Biochemist: The target is an unannotated protein from Nocardioides psychrotolerans, possibly just one domain of it.

Target sequence: MRFVIFVIDSDTNTGGPGEMAAIDAFNDKLRANGHWVMAFGMQKPGADSIQSPDEFYSGQWIIEAEDLDTAQALAAEGSKACNRRVELRAFL

Starting binder: SEPDMTPEEVRQAMRELNRLLMMIGRGEKLSEEESALLHRTVDRLVAYAEARGIKTSEIGEEYLNAN

Folding the sequences together gives this model.
Amino acid sequence: MRFVIFVIDSDTNTGGPGEMAAIDAFNDKLRANGHWVMAFGMQKPGADSIQSPDEFYSGQWIIEAEDLDTAQALAAEGSKACNRRVELRAFL
Amino acid sequence: SEPDMTPEEVRQAMRELNRLLMMIGRGEKLSEEESALLHRTVDRLVAYAEARGIKTSEIGEEYLNAN
Repeated sequence: MRFVIFVIDSDTNTGGPGEMAAIDAFNDKLRANGHWVMAFGMQKPGADSIQSPDEFYSGQWIIEAEDLDTAQALAAEGSKACNRRVELRAFL
Repeated sequence: SEPDMTPEEVRQAMRELNRLLMMIGRGEKLSEEESALLHRTVDRLVAYAEARGIKTSEIGEEYLNAN
């Protein structure tokens, strides 16, 4: 099953040193465990906020997982790696 | 050689992917045609990146920021 993990960002981004290395390590784990499909980042898109007028999607992971529980665990790992909130959606 | 895409075709594919993903993010249901397009577009971009030895993140940053 394919899922998308949306990364939520804001103008008060709390990213810090080592964030890129943590994201790279998460991406490597996704590849090693067969969960990787693709990912891409965005710089403040023109799309409307989902949750708040100050928030926007800054990137997405598209993953392969057996079930929702696995995808939710991966989303939590991604959230921790990038120090940002995420939203998980199934491709349906 | 296959699947081969021009820079404009890659940009178009990225725009279509973003549009469909934003529909999903808003909670909209995709039609069967839209779902098939989403899967096909992802597969084309993955194949494009793999054929060139580049990361898909490099495609997104370059083409989304070029506007």

Structural biologist: All the structures and outcomes here are computed, and none has been confirmed by experiment.

Biochemist: With binder Asp43 to Trp and Thr56 to Tyr, where does the variant land relative to the starting sequence?

Structural biologist: Far below it in the predictions. In the parent, Asp43 forms a salt bridge with target Arg2, while Thr56 rests against target Met38 and hydrogen bonds to the target's Ala39 backbone. The variant cannot be placed reliably on the target. Losing the charge or crowding either site could be responsible.

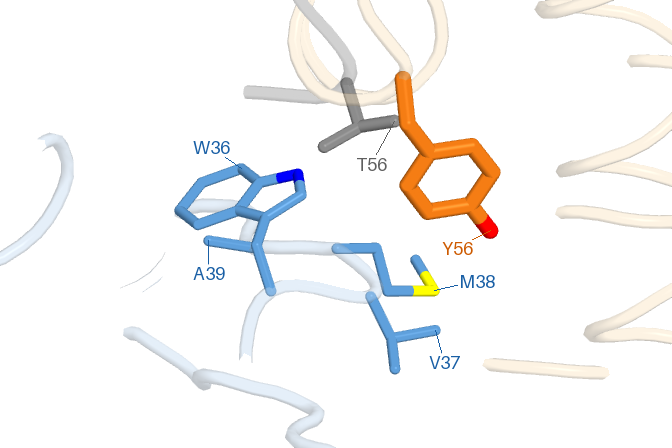
Thr56 to Tyr near target Met38 and Ala39, with the old side chain gray, the new one orange and target residues blue. These views use one predicted model apiece and draw its polar contacts as dashes; the discussion ignores those that don't recur across predictions.

Biochemist: Would you call His39 to Asp with Ser57 to Asp better, worse or a tie?

Structural biologist: A predicted tie, so the parent sequence stays. His39 hydrogen bonds to target Arg2 and packs against it and target Phe91. Asp gives up that packing but gains a salt bridge to the arginine, plausibly an even trade. Position 57 keeps its backbone hydrogen bond to target Ala39, which needs no particular side chain.

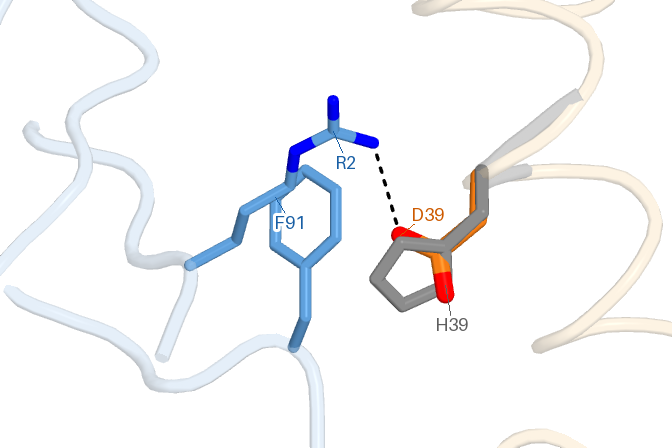
His39 to Asp beside target Arg2 and Phe91.

Biochemist: Is binding better after Ser35 to Asp and Val42 to Ala, or not?

Structural biologist: No, it is predicted to be far worse. Asp35 makes fuller contact with target Leu92 than Ser did. But Val42, in the second helix, sits against target Met38 and Phe91, whereas Ala only grazes the target's Met38 and Arg2. The binder's His39 also loses its hydrogen bond. I suspect the smaller side chain leaves a hydrophobic gap.

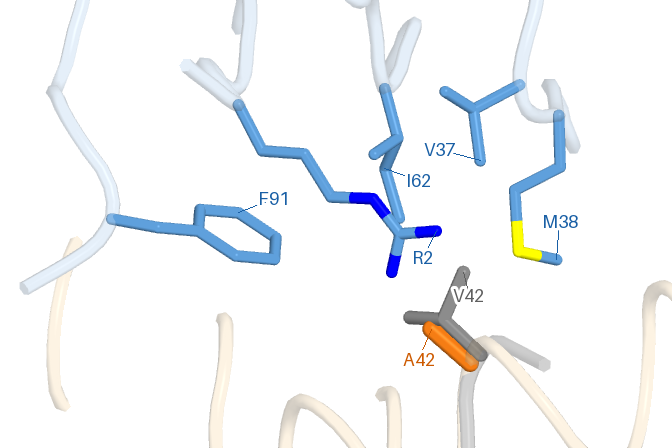
Val42 to Ala among target Arg2, Met38 and Phe91.

Biochemist: Suppose the binder carries Leu21 to Tyr and Arg26 to Met. What happens to binding?

Structural biologist: It probably weakens greatly. Leu21, in the first helix, nestles among target Val4, Phe6, Phe40, Gln60 and Phe91, while Arg26 has no consistent partner. The variant yields no dependable bound structure. My inference is that tyrosine's large ring and hydroxyl fit that mostly nonpolar pocket poorly.

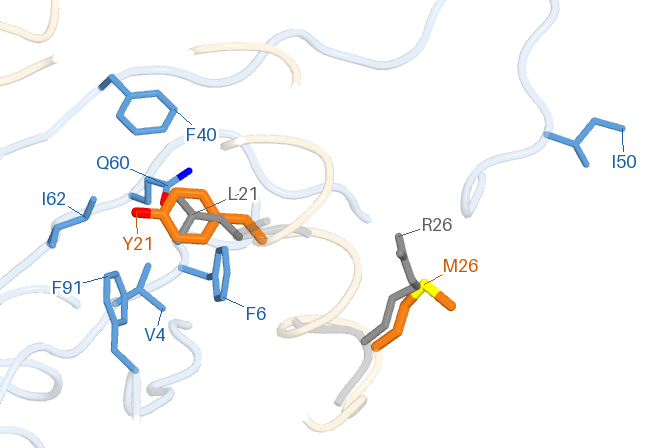
Leu21 to Tyr and Arg26 to Met, with target Val4, Phe6, Phe40, Ile50 and Phe91.

Biochemist: Is binding worse or better with Ser57 to Gln and Gly60 to Ala?

Structural biologist: Better, as modelled, and this becomes the parent sequence. Both lie in the third helix. Gln57 keeps the backbone bond to target Ala39 and adds packing there. Ala60 puts a methyl group against target Phe40, which glycine hardly reached, and alanine also favors helix. Further along, the binder's Asn65 gains hydrogen bonds with target Gly41 and Gln43. Either substitution, or both, could explain the gain.

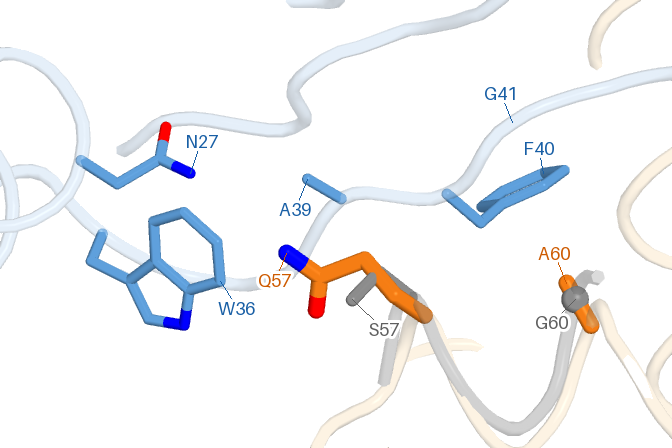
Ser57 to Gln and Gly60 to Ala beside target Ala39, Phe40 and Gly41.

Biochemist: Where does His39 to Asp with Tyr48 to Trp land against this parent?

Structural biologist: On par in the predictions, so neither is kept. Asp39 again exchanges histidine's packing for a salt bridge to target Arg2. Position 48 makes no lasting target contact with either ring.

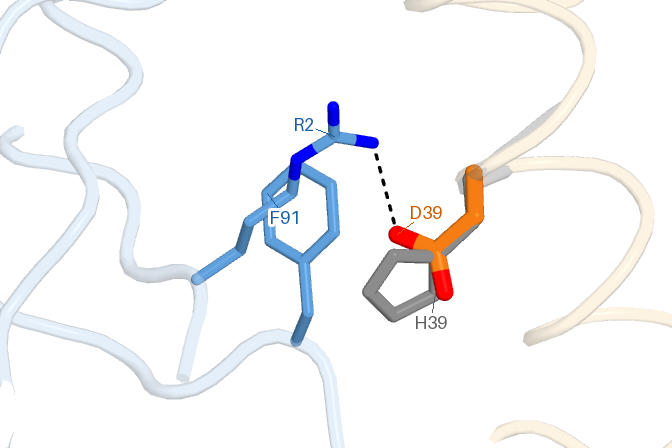
His39 to Asp with target Arg2 and Phe91.

Biochemist: Better, worse or a tie for Pro3 to Ala, Thr6 to Asn and Asn18 to His?

Structural biologist: Predicted better, and all three enter the parent sequence. Positions 3 and 6 lie in a loop without steady target contacts, before or after. Asn18, in the first helix, only brushes target Phe40 and Met42, whereas histidine lays its ring against that methionine. This is the likeliest explanation, though the loop substitutions could contribute indirectly.

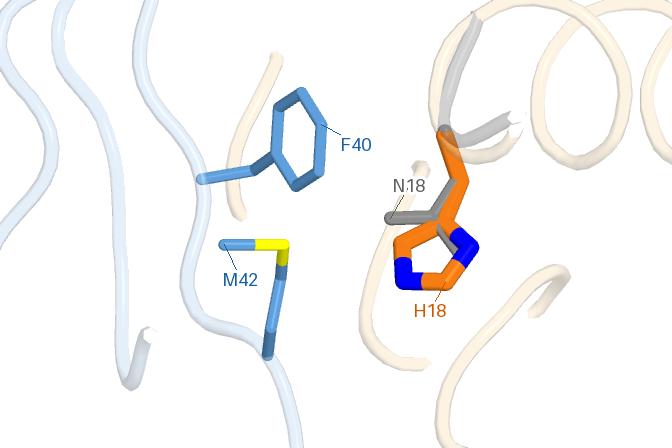
Asn18 to His near target Phe40 and Met42.

Biochemist: Does binding improve after His39 to Asp and Lys55 to Ser, or not?

Structural biologist: It is predicted to be essentially unchanged, and the parent stands. Asp39 pairs with the charge of target Arg2 in place of histidine's hydrogen bond and packing. Neither Lys nor Ser at loop position 55 holds on to the target.

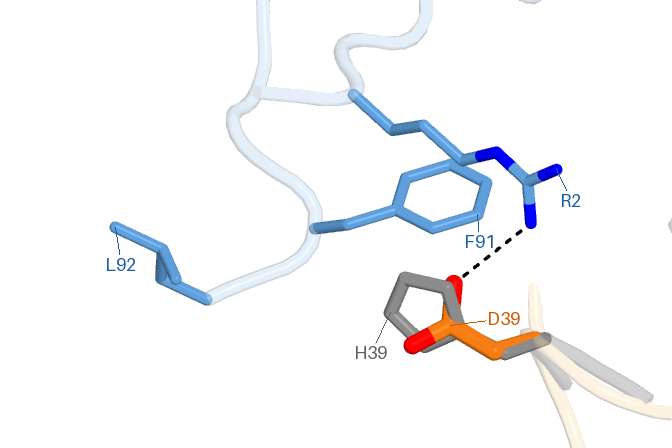
His39 to Asp near target Arg2, Phe91 and Leu92.

Biochemist: Suppose we introduce Leu38 to Tyr and Ala60 to Leu. What happens?

Structural biologist: Binding likely weakens a great deal. Tyr38 touches target Phe91 as Leu did, but the binder's Leu21 and Val42 lose that ring. Leu60, although larger than Ala, only skims target Phe40 and Gly41. Extra bulk at either position may be pushing the surfaces out of register.

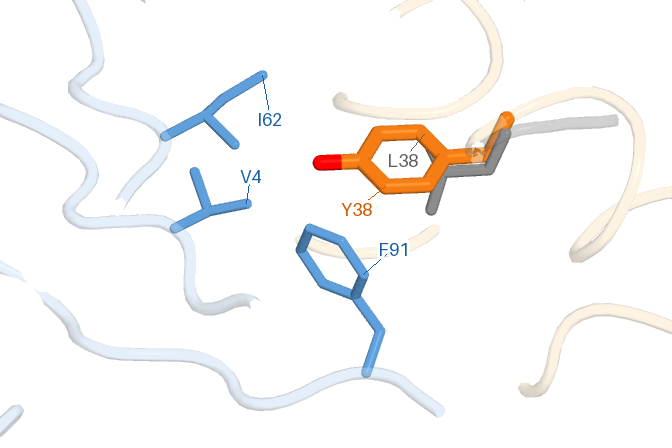
Leu38 to Tyr beside target Val4, Ile62 and Phe91.

Biochemist: Worse or better with Leu21 to Arg and Asn65 to Leu?

Structural biologist: Far worse, by prediction. Arg21 hydrogen bonds to target Gln60 and lies along target Phe40 and Met42, abandoning leucine's contacts with target Val4, Phe6 and Phe91. Leu65 loses asparagine's hydrogen bonds to target Gly41 and Gln43. Both look costly: a charge replaces a hydrophobic anchor, and a nonpolar side chain replaces a hydrogen bonding one.

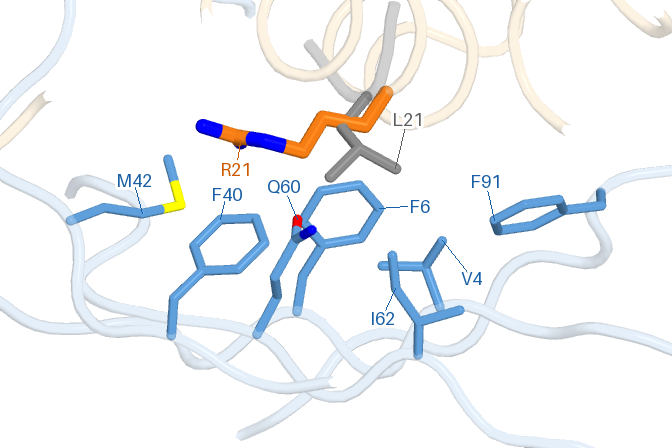
Leu21 to Arg among target Val4, Phe6, Phe40, Met42, Gln60 and Phe91.

Biochemist: Where do Gln57 to Trp and Leu64 to Val put the binder relative to the parent?

Structural biologist: Far below it, as computed. Trp57 keeps the backbone bond and extends its packing from target Ala39 to target Trp36 and Phe40. However, the shorter Val64 loses leucine's contact with Phe40, and the binder's Asn65 loses its hydrogen bonds. The added aromatic contact apparently cannot offset a loosened end of the third helix.

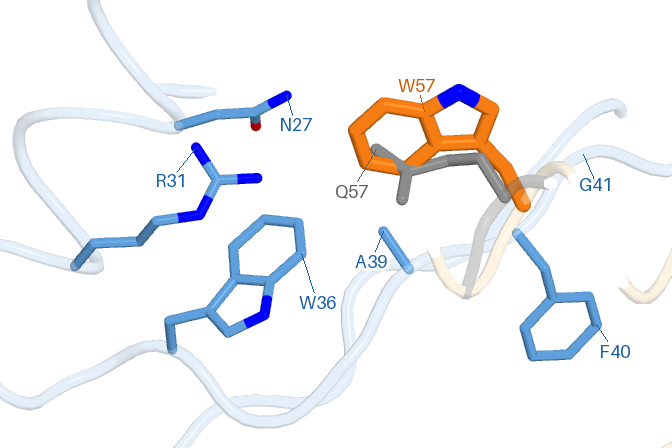
Gln57 to Trp beside target Trp36, Ala39 and Phe40.

Biochemist: How would you label Glu16 to Thr, His39 to Asp and Ile54 to Val: better, worse or a tie?

Structural biologist: A predicted tie, leaving the parent in place. Positions 16 and 54 have no stable target partner in either form, and Asp39 makes its familiar salt bridge to target Arg2. Across these backgrounds, Asp and His look interchangeable.

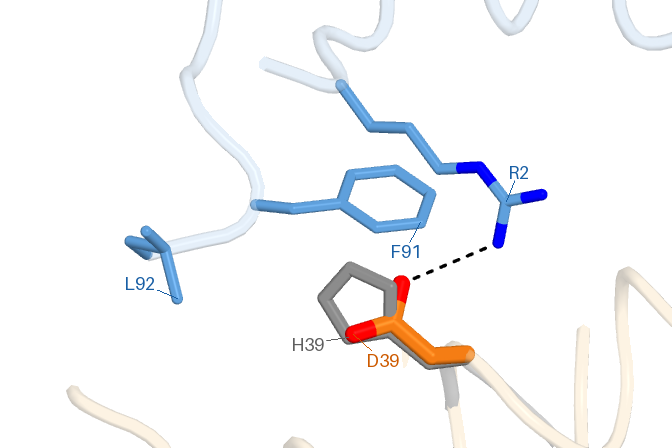
His39 to Asp facing target Arg2, Phe91 and Leu92.

Biochemist: Is binding any better after Leu21 to Asp, Gly25 to Gln and Arg26 to Lys?

Structural biologist: No, the prediction is worse. Asp21 hydrogen bonds to target Gln60, but of leucine's packing partners it retains only target Phe6. Gln25 trades glycine's backbone bond to target Tyr57 for packing on Tyr57 and Phe6, and Lys26 drops a faint contact with target Ile50. A carboxylate in the hydrophobic pocket is the probable liability.

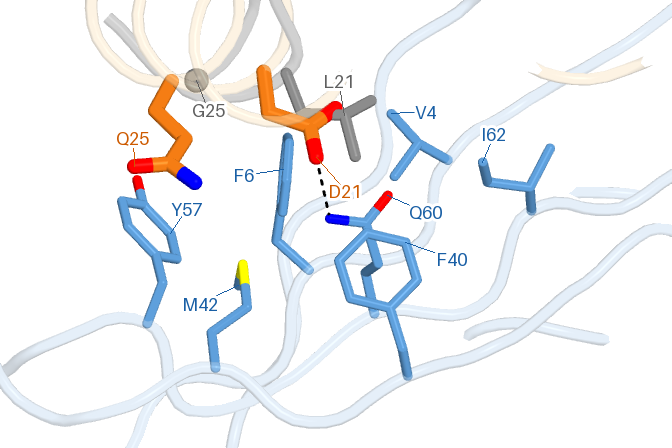
Leu21 to Asp and Gly25 to Gln with target Phe6, Phe40, Tyr57 and Gln60.

Biochemist: What if the binder takes His39 to Leu and Asn65 to Phe?

Structural biologist: Binding probably weakens. Leu39 preserves the packing on target Arg2 and Phe91 but cannot hydrogen bond through its side chain. Phe65 spreads over target Gly41, Met42 and Gln43, without asparagine's hydrogen bonds. At one or both sites, nonpolar contact seems a poor replacement for a polar link.

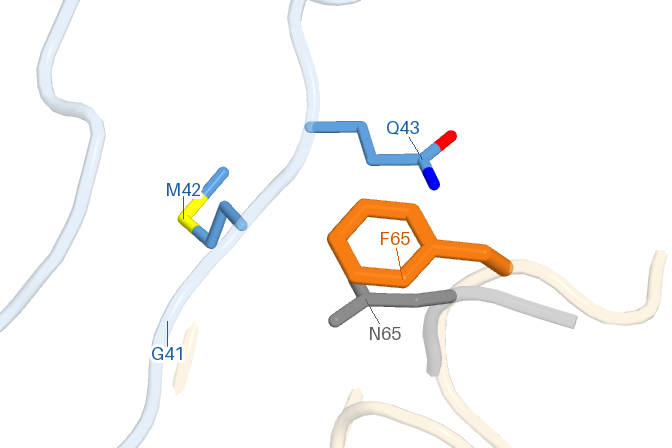
Asn65 to Phe beside target Gly41, Met42 and Gln43.

Biochemist: Is binding worse or better with Thr56 to Phe, Ala60 to Asp and Asn65 to Glu?

Structural biologist: Predicted worse. Phe56 still meets target Met38 but loses threonine's hydrogen bond to the target's Ala39 backbone. Asp60 leaves target Phe40, as does the binder's Leu64, and Glu65 keeps none of asparagine's contacts. The third helix seems to lose its grip, though no single substitution can be blamed.

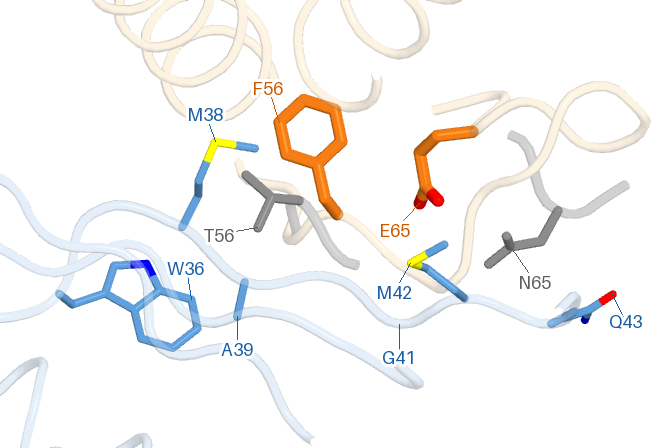
Thr56 to Phe and Asn65 to Glu with target Met38, Ala39, Gly41 and Gln43.

Biochemist: Where does Val46 to Phe with Gln57 to Phe land relative to the parent?

Structural biologist: Below it in the predictions. Val46 touches target Val37 and Met38, but Phe holds only Val37. Phe57 retains the backbone bond to target Ala39 without glutamine's packing. These rings may simply be the wrong shape for their sites.

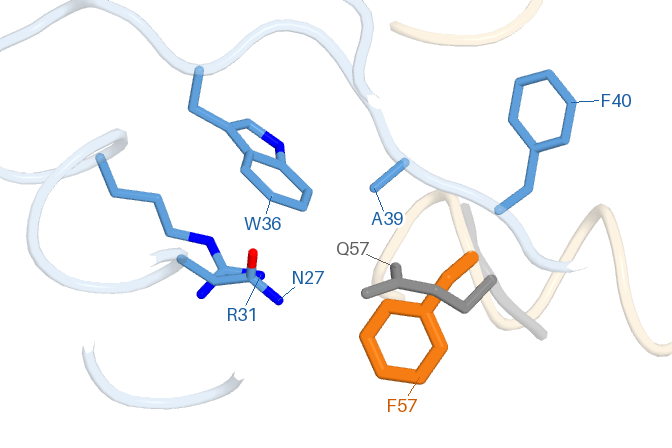
Gln57 to Phe near target Trp36, Ala39 and Phe40.

Biochemist: Better, worse or a tie for His18 to Asn, Gln57 to Val and Ala60 to Gly?

Structural biologist: Worse, as modelled. Restoring Asn18 and Gly60 reduces their packing on target Met42 and Phe40, respectively, to glancing contact. Val57 keeps target Ala39 and adds target Trp36, but the binder's Thr56 and Asn65 lose hydrogen bonds to the target backbone. That fits a useful role for His18 and Ala60, although valine's low helix propensity could also matter.

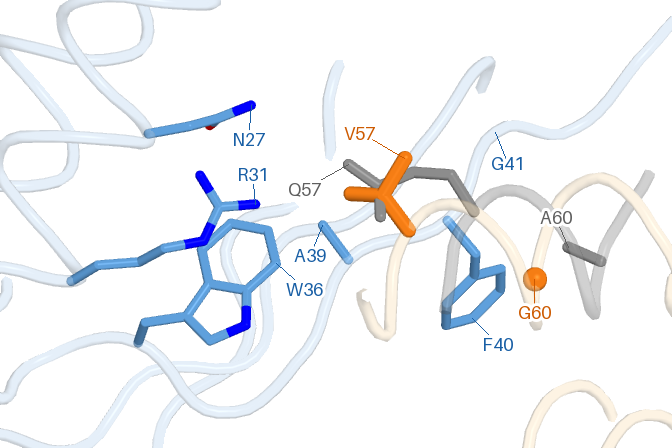
Gln57 to Val and Ala60 to Gly beside target Trp36, Ala39 and Phe40.

Biochemist: Which design comes out best overall?

Structural biologist: The one carrying Pro3 to Ala, Thr6 to Asn, Asn18 to His, Ser57 to Gln and Gly60 to Ala. It is predicted to bind far better than the start, with a confidently modelled interface.

Final binder: SEADMNPEEVRQAMRELHRLLMMIGRGEKLSEEESALLHRTVDRLVAYAEARGIKTQEIAEEYLNAN

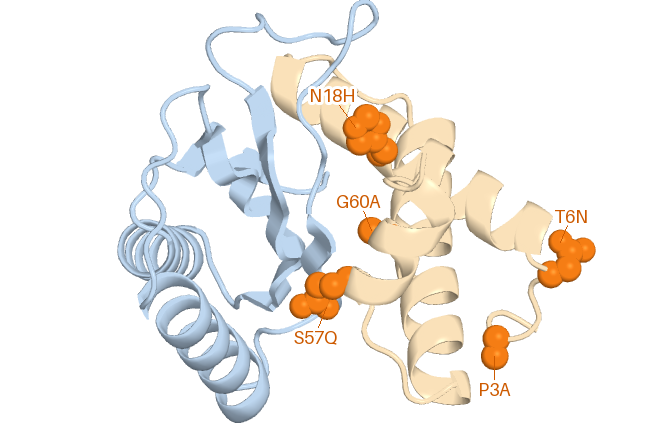
The whole final complex, with the target pale blue, the binder pale orange and side chains that differ from the start as orange spheres.

Biochemist: So what does this target want from a binder?

Structural biologist: The predictions favor close-fitting nonpolar side chains over the target's strands. Binder Leu21 fills the pocket around target Val4, Phe6, Phe40 and Phe91. Binder Leu38, Val42 and Val46 cover target Phe91, Met38 and Val37, while binder Met14, Leu17, Ala60 and Leu64 surround target Phe40, and binder His18 meets target Met42.

Around that core, they favor polar partners: Asp43 and either His or Asp at binder position 39 for target Arg2, and binder Thr56, Gln57 and Asn65 for hydrogen bonds along target Ala39, Gly41 and Gln43.

Since the substitutions come in groups, individual roles remain inferences. Still, the predictions argue against charge or a large ring at binder position 21, shrinking 42 or 64, adding bulk at 38, 46, 56 or 60, and trading hydrogen bonds for hydrophobic contact.